The target was VapC, a bacterial ribonuclease. Its site combined an acidic cluster, a hydrophobic patch and flanking loops bearing charged and aromatic side chains.

Target sequence: MILPDANLLLYAYDSDSPFHKAAAKWWTGLLSGHAPVGLCPVVIFSFLRLATHARVYERPLTVAEATARISSWIERPNVRVLYPGPKHLDVVCSLLTAAGTAGNLVSDAQIAALALEYGAEVHSADTDFARFKGLKWTNPLSHEE

Starting minibinder, 69 residues: MRRRIRRAYEEFAEIIERAMRSKIIDERMAEKYFRAVLVRLALKEENLSDEDFDELERRFRELMRRLRQ

This is the structural model for those sequences.
């Protein structure tokens, strides 16, 4: 199972991004493939917040456009929404304790904890995922260089 | 502007200046990379203020002006 991070999804839908072509190919490949894809609420909400953000983009998506894209992903037969189980908080806190810091890492730790719960591999351009022991993480865009 | 944001921008600016002086990228491409840095910072910091955006944009415009000279 692959758990994509929000940065890759934002690149996939931003034709002005230098990472767009590689991210769009990667995302289209996942959505049309056979490998299970897990989407978590943290990632979905990050996409909604940033894709509609007028200070981040010159032409942000409307709420209707952003939600339509999310719906199209969830409708794919290999895509599931992943919700945290009862141990999620304990796993998040253990990851942050082992990393020795929190702050801006908390969001990544939530994604990492969910990936560990479901046995998923995180796909992300964010190198901070390397800080979580036992996590499978890949930057799929580094393979498209 | 918070220290982490400033450091992230300074690392970006050093890479861009080197790439532009070597003619690997032009100003249009530098703007695209700048927007990618804004995305990364907005994801990590969860809530860049309007003042943070204004300062980052001002610093980037000043860098582009210096590299034209």
């Amino acid at each position: 199972m692959i758990l994509p991070d929000a940065n890759l999804l934002l690149y996939a839908y931003d034709s002005d991004s230098p990472f767009h072509k590689a991210a769009a190919k990667w995302w289209t490949g996942l959505l049309s493939g056979h490998a299970p894809v897990g989407l978590c609420p943290v990632v979905i909400f990050s996409f909604l917040r940033l894709a509609t953000h007028a200070r981040v983009y010159e032409r942000p998506l409307t709420v209707a456009e952003a939600t339509a894209r999310i719906s199209s992903w969830i409708e794919r037969p290999n895509v599931r929404v992943l919700y945290p189980g009862p141990k999620h908080l304990d796993v998040v806190c253990s990851l942050l304790t082992a990393a020795g810091t929190a702050g801006n890492l908390v969001s990544d730790a939530q994604i990492a904890a969910l990936a560990l719960e479901y046995g998923a591999e995180v796909h992300s351009a964010d190198t901070d995922f390397a800080r979580f022991k036992g996590l499978k993480w890949t930057n799929p865009l580094s393979h498209e260089e | 502007m918070r220290r982490r944001i400033r450091r992230a921008y300074e690392e970006f600016a050093e890479i861009i200046e080197r790439a532009m002086r070597s003619k690997i990228i032009d100003e249009r491409m530098a703007e695209k990379y700048f927007r990618a840095v804004l995305v990364r910072l907005a994801l990590k910091e969860e809530n860049l203020s309007d003042e943070d955006f204004d300062e980052l944009e001002r610093r980037f415009r000043e860098l582009m002006r210096r590299l034209r000279q």

All structures and binding effects described here were computed rather than measured.

Initially, the binder's second helix laid Y33 against target P18 and F19, L43 against N7, L10 and L50, and K44 against the acidic cluster of D108, D126 and D128. Its third helix surrounded target R55 with D50, F53, D54 and E57. Each candidate was built on the baseline, the best design so far, and only swaps that produced a new baseline were carried forward.

## Candidate 1

In mutant Y33F/K44L/D54Q, predicted binding was greatly diminished. The complex could not be modelled reliably, so the new contacts were unknown. Leucine could not replace binder K44's salt bridges to the acidic cluster, a likely cause, although D54Q also removed a charge facing target R55 and Y33F a hydroxyl.

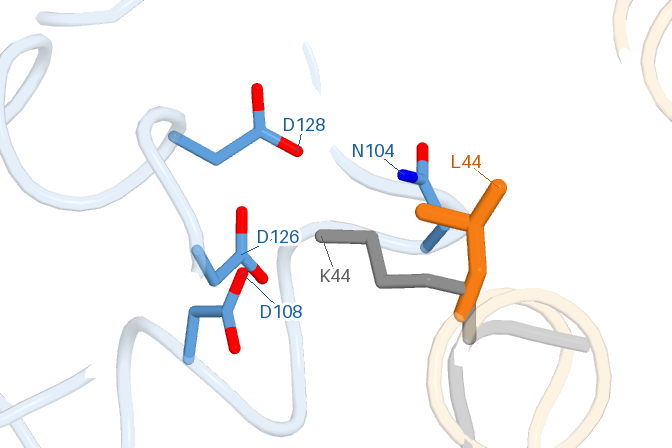
K44L beside target D108, D126 and D128, with the old side chain gray, the new one orange and target residues blue. In every panel, a dashed line is a polar contact in that particular model; the text follows the consensus of the predictions, so the two can differ.

## Candidate 2

Binding was evaluated for L43K/E46S, which hurt it in the prediction. Binder K43 formed salt bridges with target D5 and D108 but lost leucine's contact with L10, while loop residue S46 only grazed target R49. The new pairings may not have repaid the cost of putting a charge in hydrophobic surroundings.

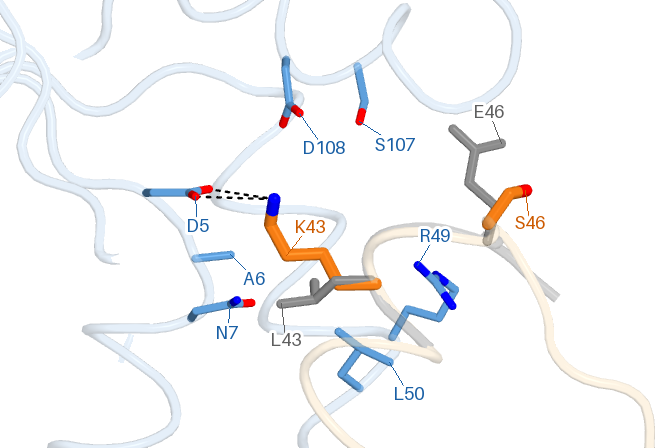
L43K/E46S near target D5, N7, R49, L50 and D108.

## Candidate 3

The computed effect of A36E/A42F/E57D on binding was detrimental. Binder E36 gained a hydrogen bond to target Y11, and F42 reached target H53. However, the backbone hydrogen bond from position 42 to target R49 disappeared, and the shorter D57 lost the salt bridge to target R55. Those losses plausibly outweighed the gains.

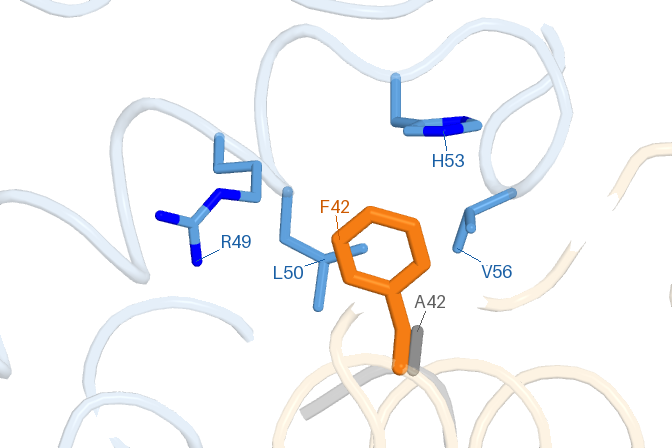
A42F beside target R49, L50, H53 and V56.

## Candidate 4

R4I/R35K/A42I/F53H was expected to weaken the complex. Binder I42 still met target L50 but no longer hydrogen-bonded to R49. Histidine at binder position 53 kept target R55 while losing H53 and V56. Positions 4 and 35 had been marginal contacts, so suspicion fell on the other swaps.

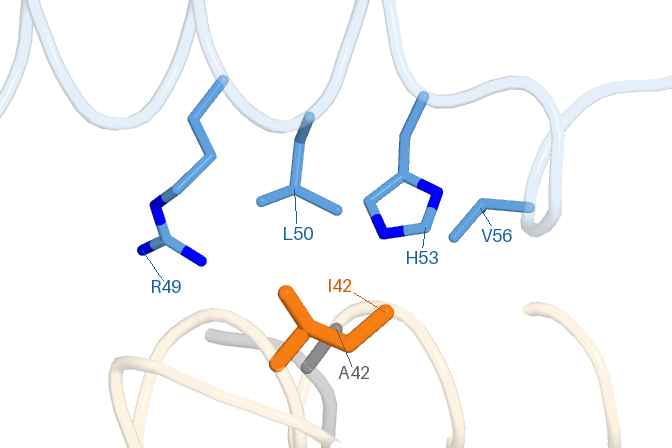
A42I beside target R49, L50, H53 and V56.

## Candidate 5

Under R6E/E31R/K32R/A42L, predicted affinity moved upward, and this became the baseline. Where binder K32 had only brushed the target, R32 hydrogen-bonded to the backbone of target D16 and S17, a role suited to arginine's branched guanidinium group. Binder R35 also gained a salt bridge to target D16. Binder L42 kept alanine's contacts, and positions 6 and 31 stayed off the interface. The loop contacts may have offset losses at binder A36, V39 and E57, but no swap was isolated.

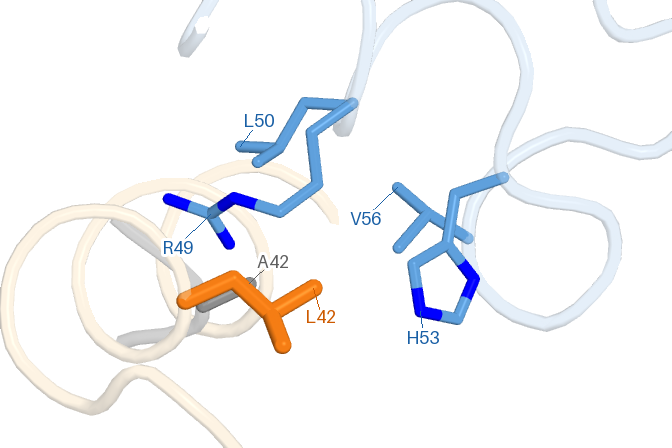
A42L beside target R49, L50, H53 and V56.

## Candidate 6

The binder was changed by Y33S/K44I/E45D, and severe impairment of modelled binding followed. Binder I44 still touched target N104 but offered no charge to the acidic cluster. S33 gave up the ring that had rested on target P18 and F19. A new hydrogen bond from D45 to target S107 apparently could not compensate.

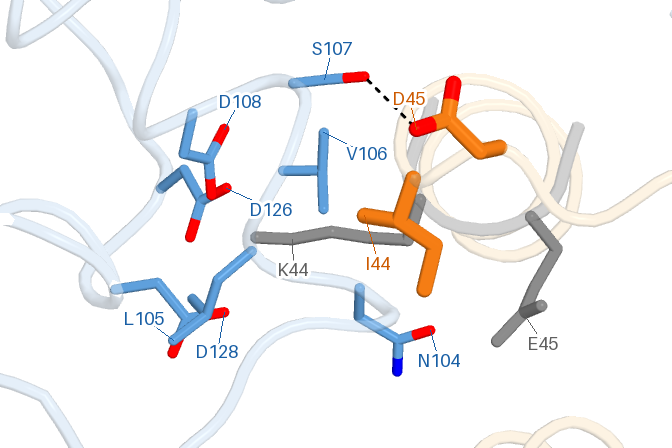
K44I/E45D near target N104, S107, D108, D126 and D128.

## Candidate 7

In mutant K23G/M29E/V39I, predicted binding was essentially preserved. Binder I39 added target V56 to its contact with L50, while binder R35 traded a hydrogen bond to V56's backbone for a salt bridge with target D14. Neither G23 nor E29 engaged the target, and the baseline stood.

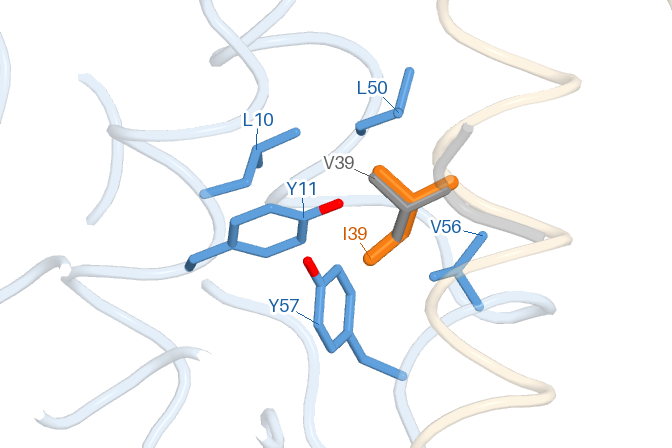
V39I among target L10, Y11, L50, V56 and Y57.

## Candidate 8

Binding was evaluated for R4Y/A36V, which helped it in the model, and both swaps were kept. Binder A36 had scarcely reached target F19, whereas valine nestled against Y11, P18 and F19. Binder Y4 lost arginine's hydrogen bond to target N104, so fuller hydrophobic packing at position 36 seemed the likelier explanation.

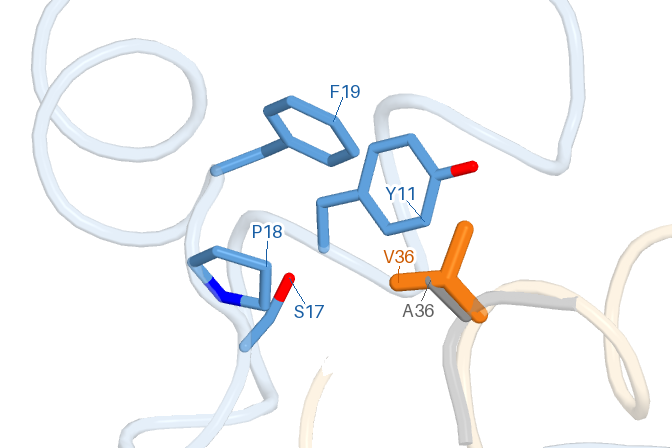
A36V beside target Y11, S17, P18 and F19.

## Candidate 9

The predicted effect of R35K/E45L/N47S was favorable, giving a new baseline. Binder K35 exchanged arginine's contacts with target V56 and Y57 for a salt bridge with D16. L45 and S47 made little or no contact. Elsewhere, binder V39 met target L50 and E46 gained a backbone hydrogen bond to target R49, so the benefit may have been partly indirect.

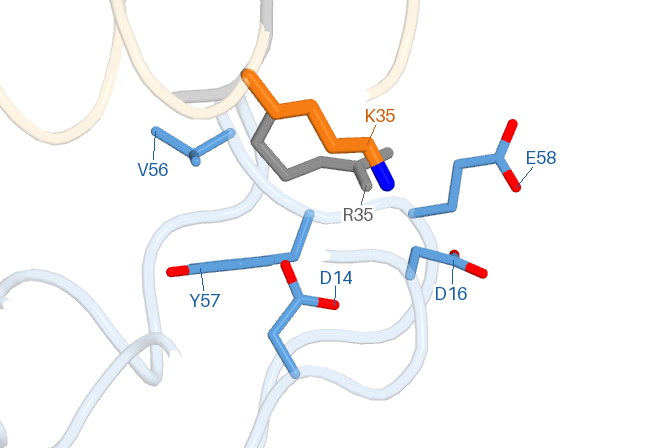
R35K near target D14, D16, V56 and Y57.

## Candidate 10

E46R/D50Y/F53I was expected to weaken the complex. Binder Y50 lay against target H53 and R55 but could not reproduce aspartate's salt bridge to R55. Binder I53 lost the phenylalanine's contact with target H53, and R46 let go of target R49. Extra packing from tyrosine seemed a poor exchange for these interactions.

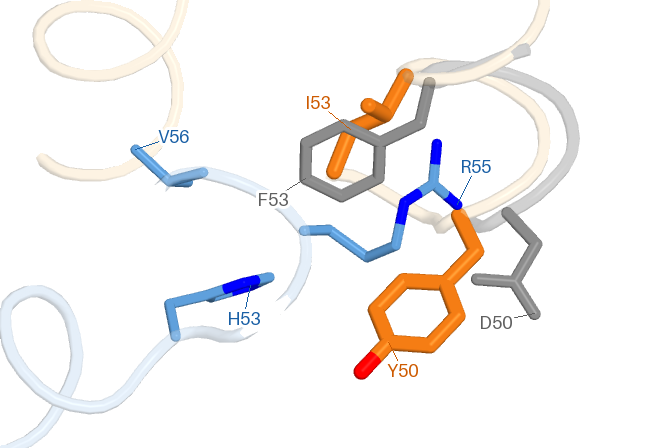
D50Y/F53I beside target H53, R55 and V56.

## Candidate 11

Under K44P/L45A/D50G, computed affinity moved sharply downward. No trustworthy binding mode emerged. The swaps removed the charges paired with the target's acidic cluster and R55. Proline may also have distorted the binder's second helix, and glycine loosened its third.

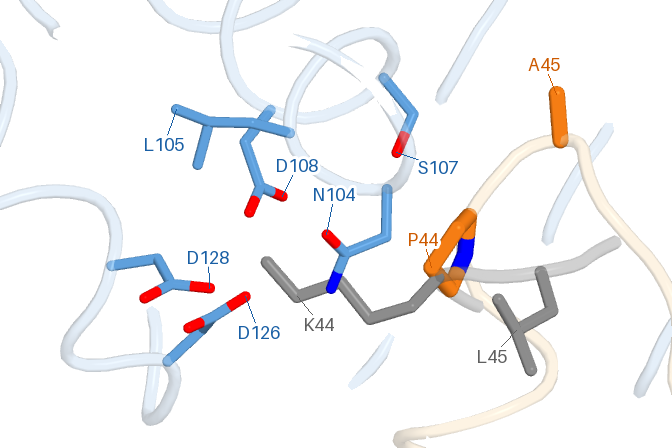
K44P/L45A near target N104, D108, D126 and D128.

## Candidate 12

The binder was changed by R7E/K35R/R40K, with no net effect on predicted binding. Binder R35 returned to target V56 and Y57 at the expense of the D16 salt bridge, while positions 7 and 40 made no lasting contact. Either basic residue therefore seemed workable at position 35, which cautioned against crediting R35K alone for the earlier gain.

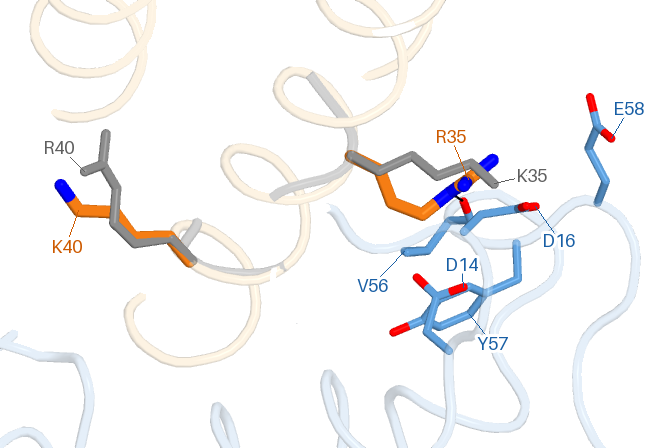
K35R/R40K with target D14, D16, V56 and Y57.

## Candidate 13

In mutant R32F/K35Q/F53Y, modelled binding was greatly diminished. Binder F32 could not hydrogen-bond to the backbone of target D16 and S17, and neutral Q35 traded the D16 salt bridge for a hydrogen bond to target V56's backbone. Binder Y53 hydrogen-bonded to target H53, but binder E57 lost target R55. Stripping both positive charges from beside the acidic loop was plausibly the main cost.

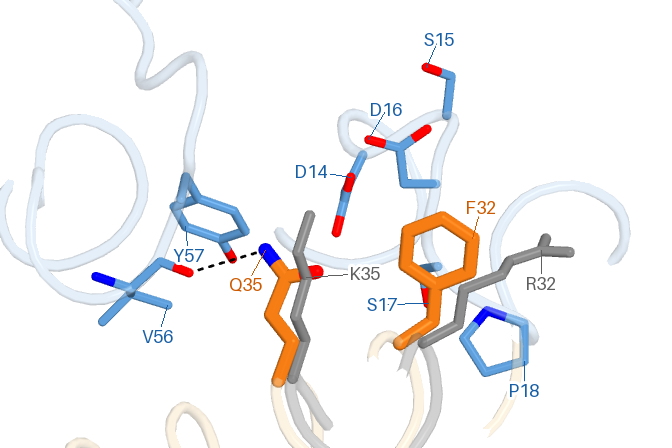
R32F/K35Q near target D14, D16, S17, P18 and V56.

## Candidate 14

Binding was evaluated for V39L/L42V/E46R, which neither helped nor hurt appreciably in the prediction. Binder L39 moved from target L50 to L10, Y11, V56 and Y57, while V42 and R46 kept their backbone hydrogen bonds to target R49. Binder K35 lost its salt bridge to target D16, perhaps cancelling the broader packing.

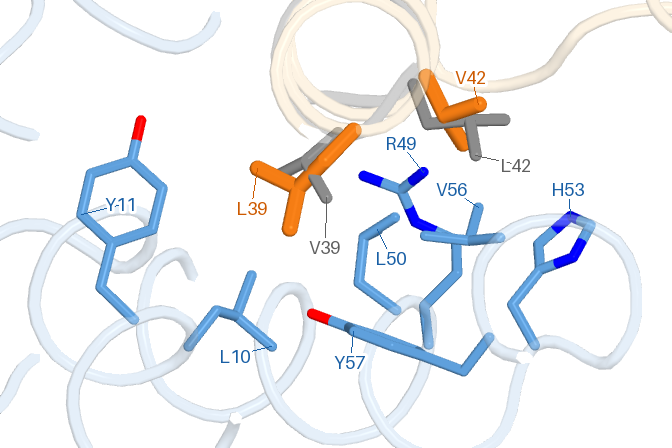
V39L/L42V among target L10, Y11, R49, L50, V56 and Y57.

## Candidate 15

The computed effect of E10A/E57Y on binding was neutral. Binder Y57 replaced a salt bridge to target R55 with a hydrogen bond to that residue's backbone, and position 10 remained outside the interface. The charge at binder position 57 thus looked dispensable, possibly because other acids lay near R55.

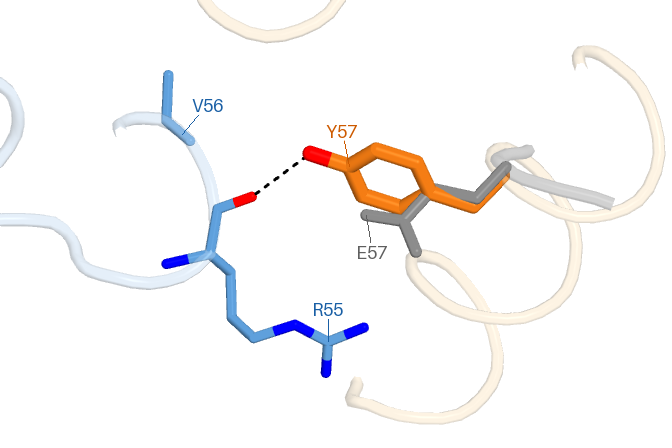
E57Y beside target R55 and V56.

## Candidate 16

V39I/E46G/L48I was expected to strengthen the complex, and it became the baseline. Binder I39 shifted from target L50 to Y11 and V56, and binder K35 also reached V56. G46 kept the backbone hydrogen bond to target R49, while I48 made no lasting contact. Since V39I had also appeared in a neutral candidate, the loop swaps may have mattered, but the contacts did not settle this.

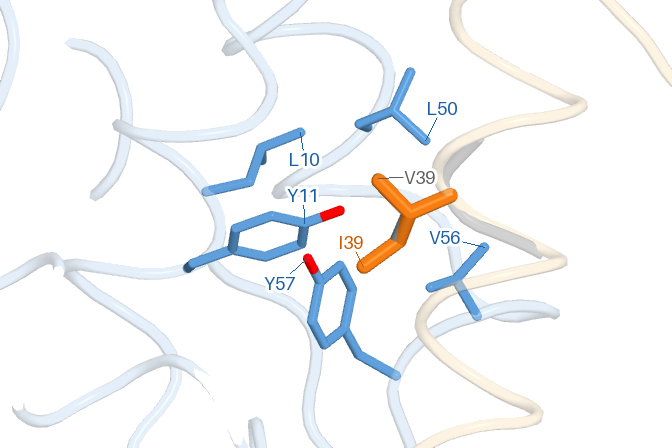
V39I among target L10, Y11, L50, V56 and Y57.

## The resulting design

Candidate 16 was the overall best, predicted to bind far better than the start. It carried R4Y/R6E/E31R/K32R/R35K/A36V/V39I/A42L/E45L/E46G/N47S/L48I.

Final sequence: MRRYIERAYEEFAEIIERAMRSKIIDERMARRYFKVVLIRLLLKLGSISDEDFDELERRFRELMRRLRQ

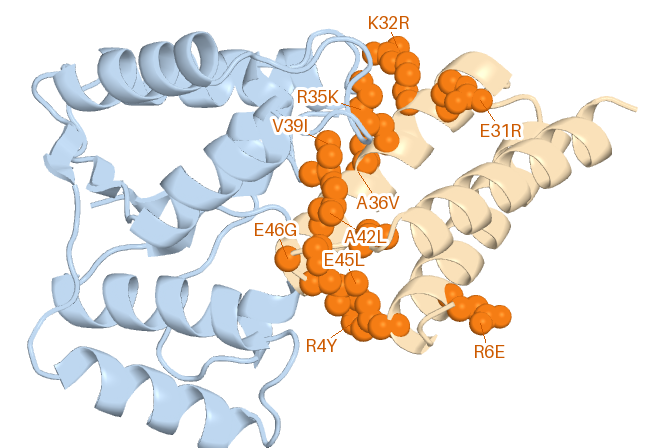
The final complex, with the target pale blue, the binder pale orange and side chains differing from the start as orange spheres.

Although swaps always came in groups, the predictions favored a hydrophobic face on the binder's second helix with positive charge at both ends. At one end, K44 met the target's acidic cluster. At the other, R32 and a basic residue at 35 engaged the loop around target D16. Between them, Y33 and V36 covered target P18 and F19, while aliphatic side chains at 39, 42 and 43 covered target L10, Y11, L50 and V56. Backbone hydrogen bonds from binder positions 42 and 46 held target R49, and F53 with the acids D50, D54 and, less critically, E57 held target R55.

The predictions disfavored designs that replaced K44, neutralized both 32 and 35, put a charge at 43, lost the backbone hydrogen bond at 42, or replaced D50 or F53.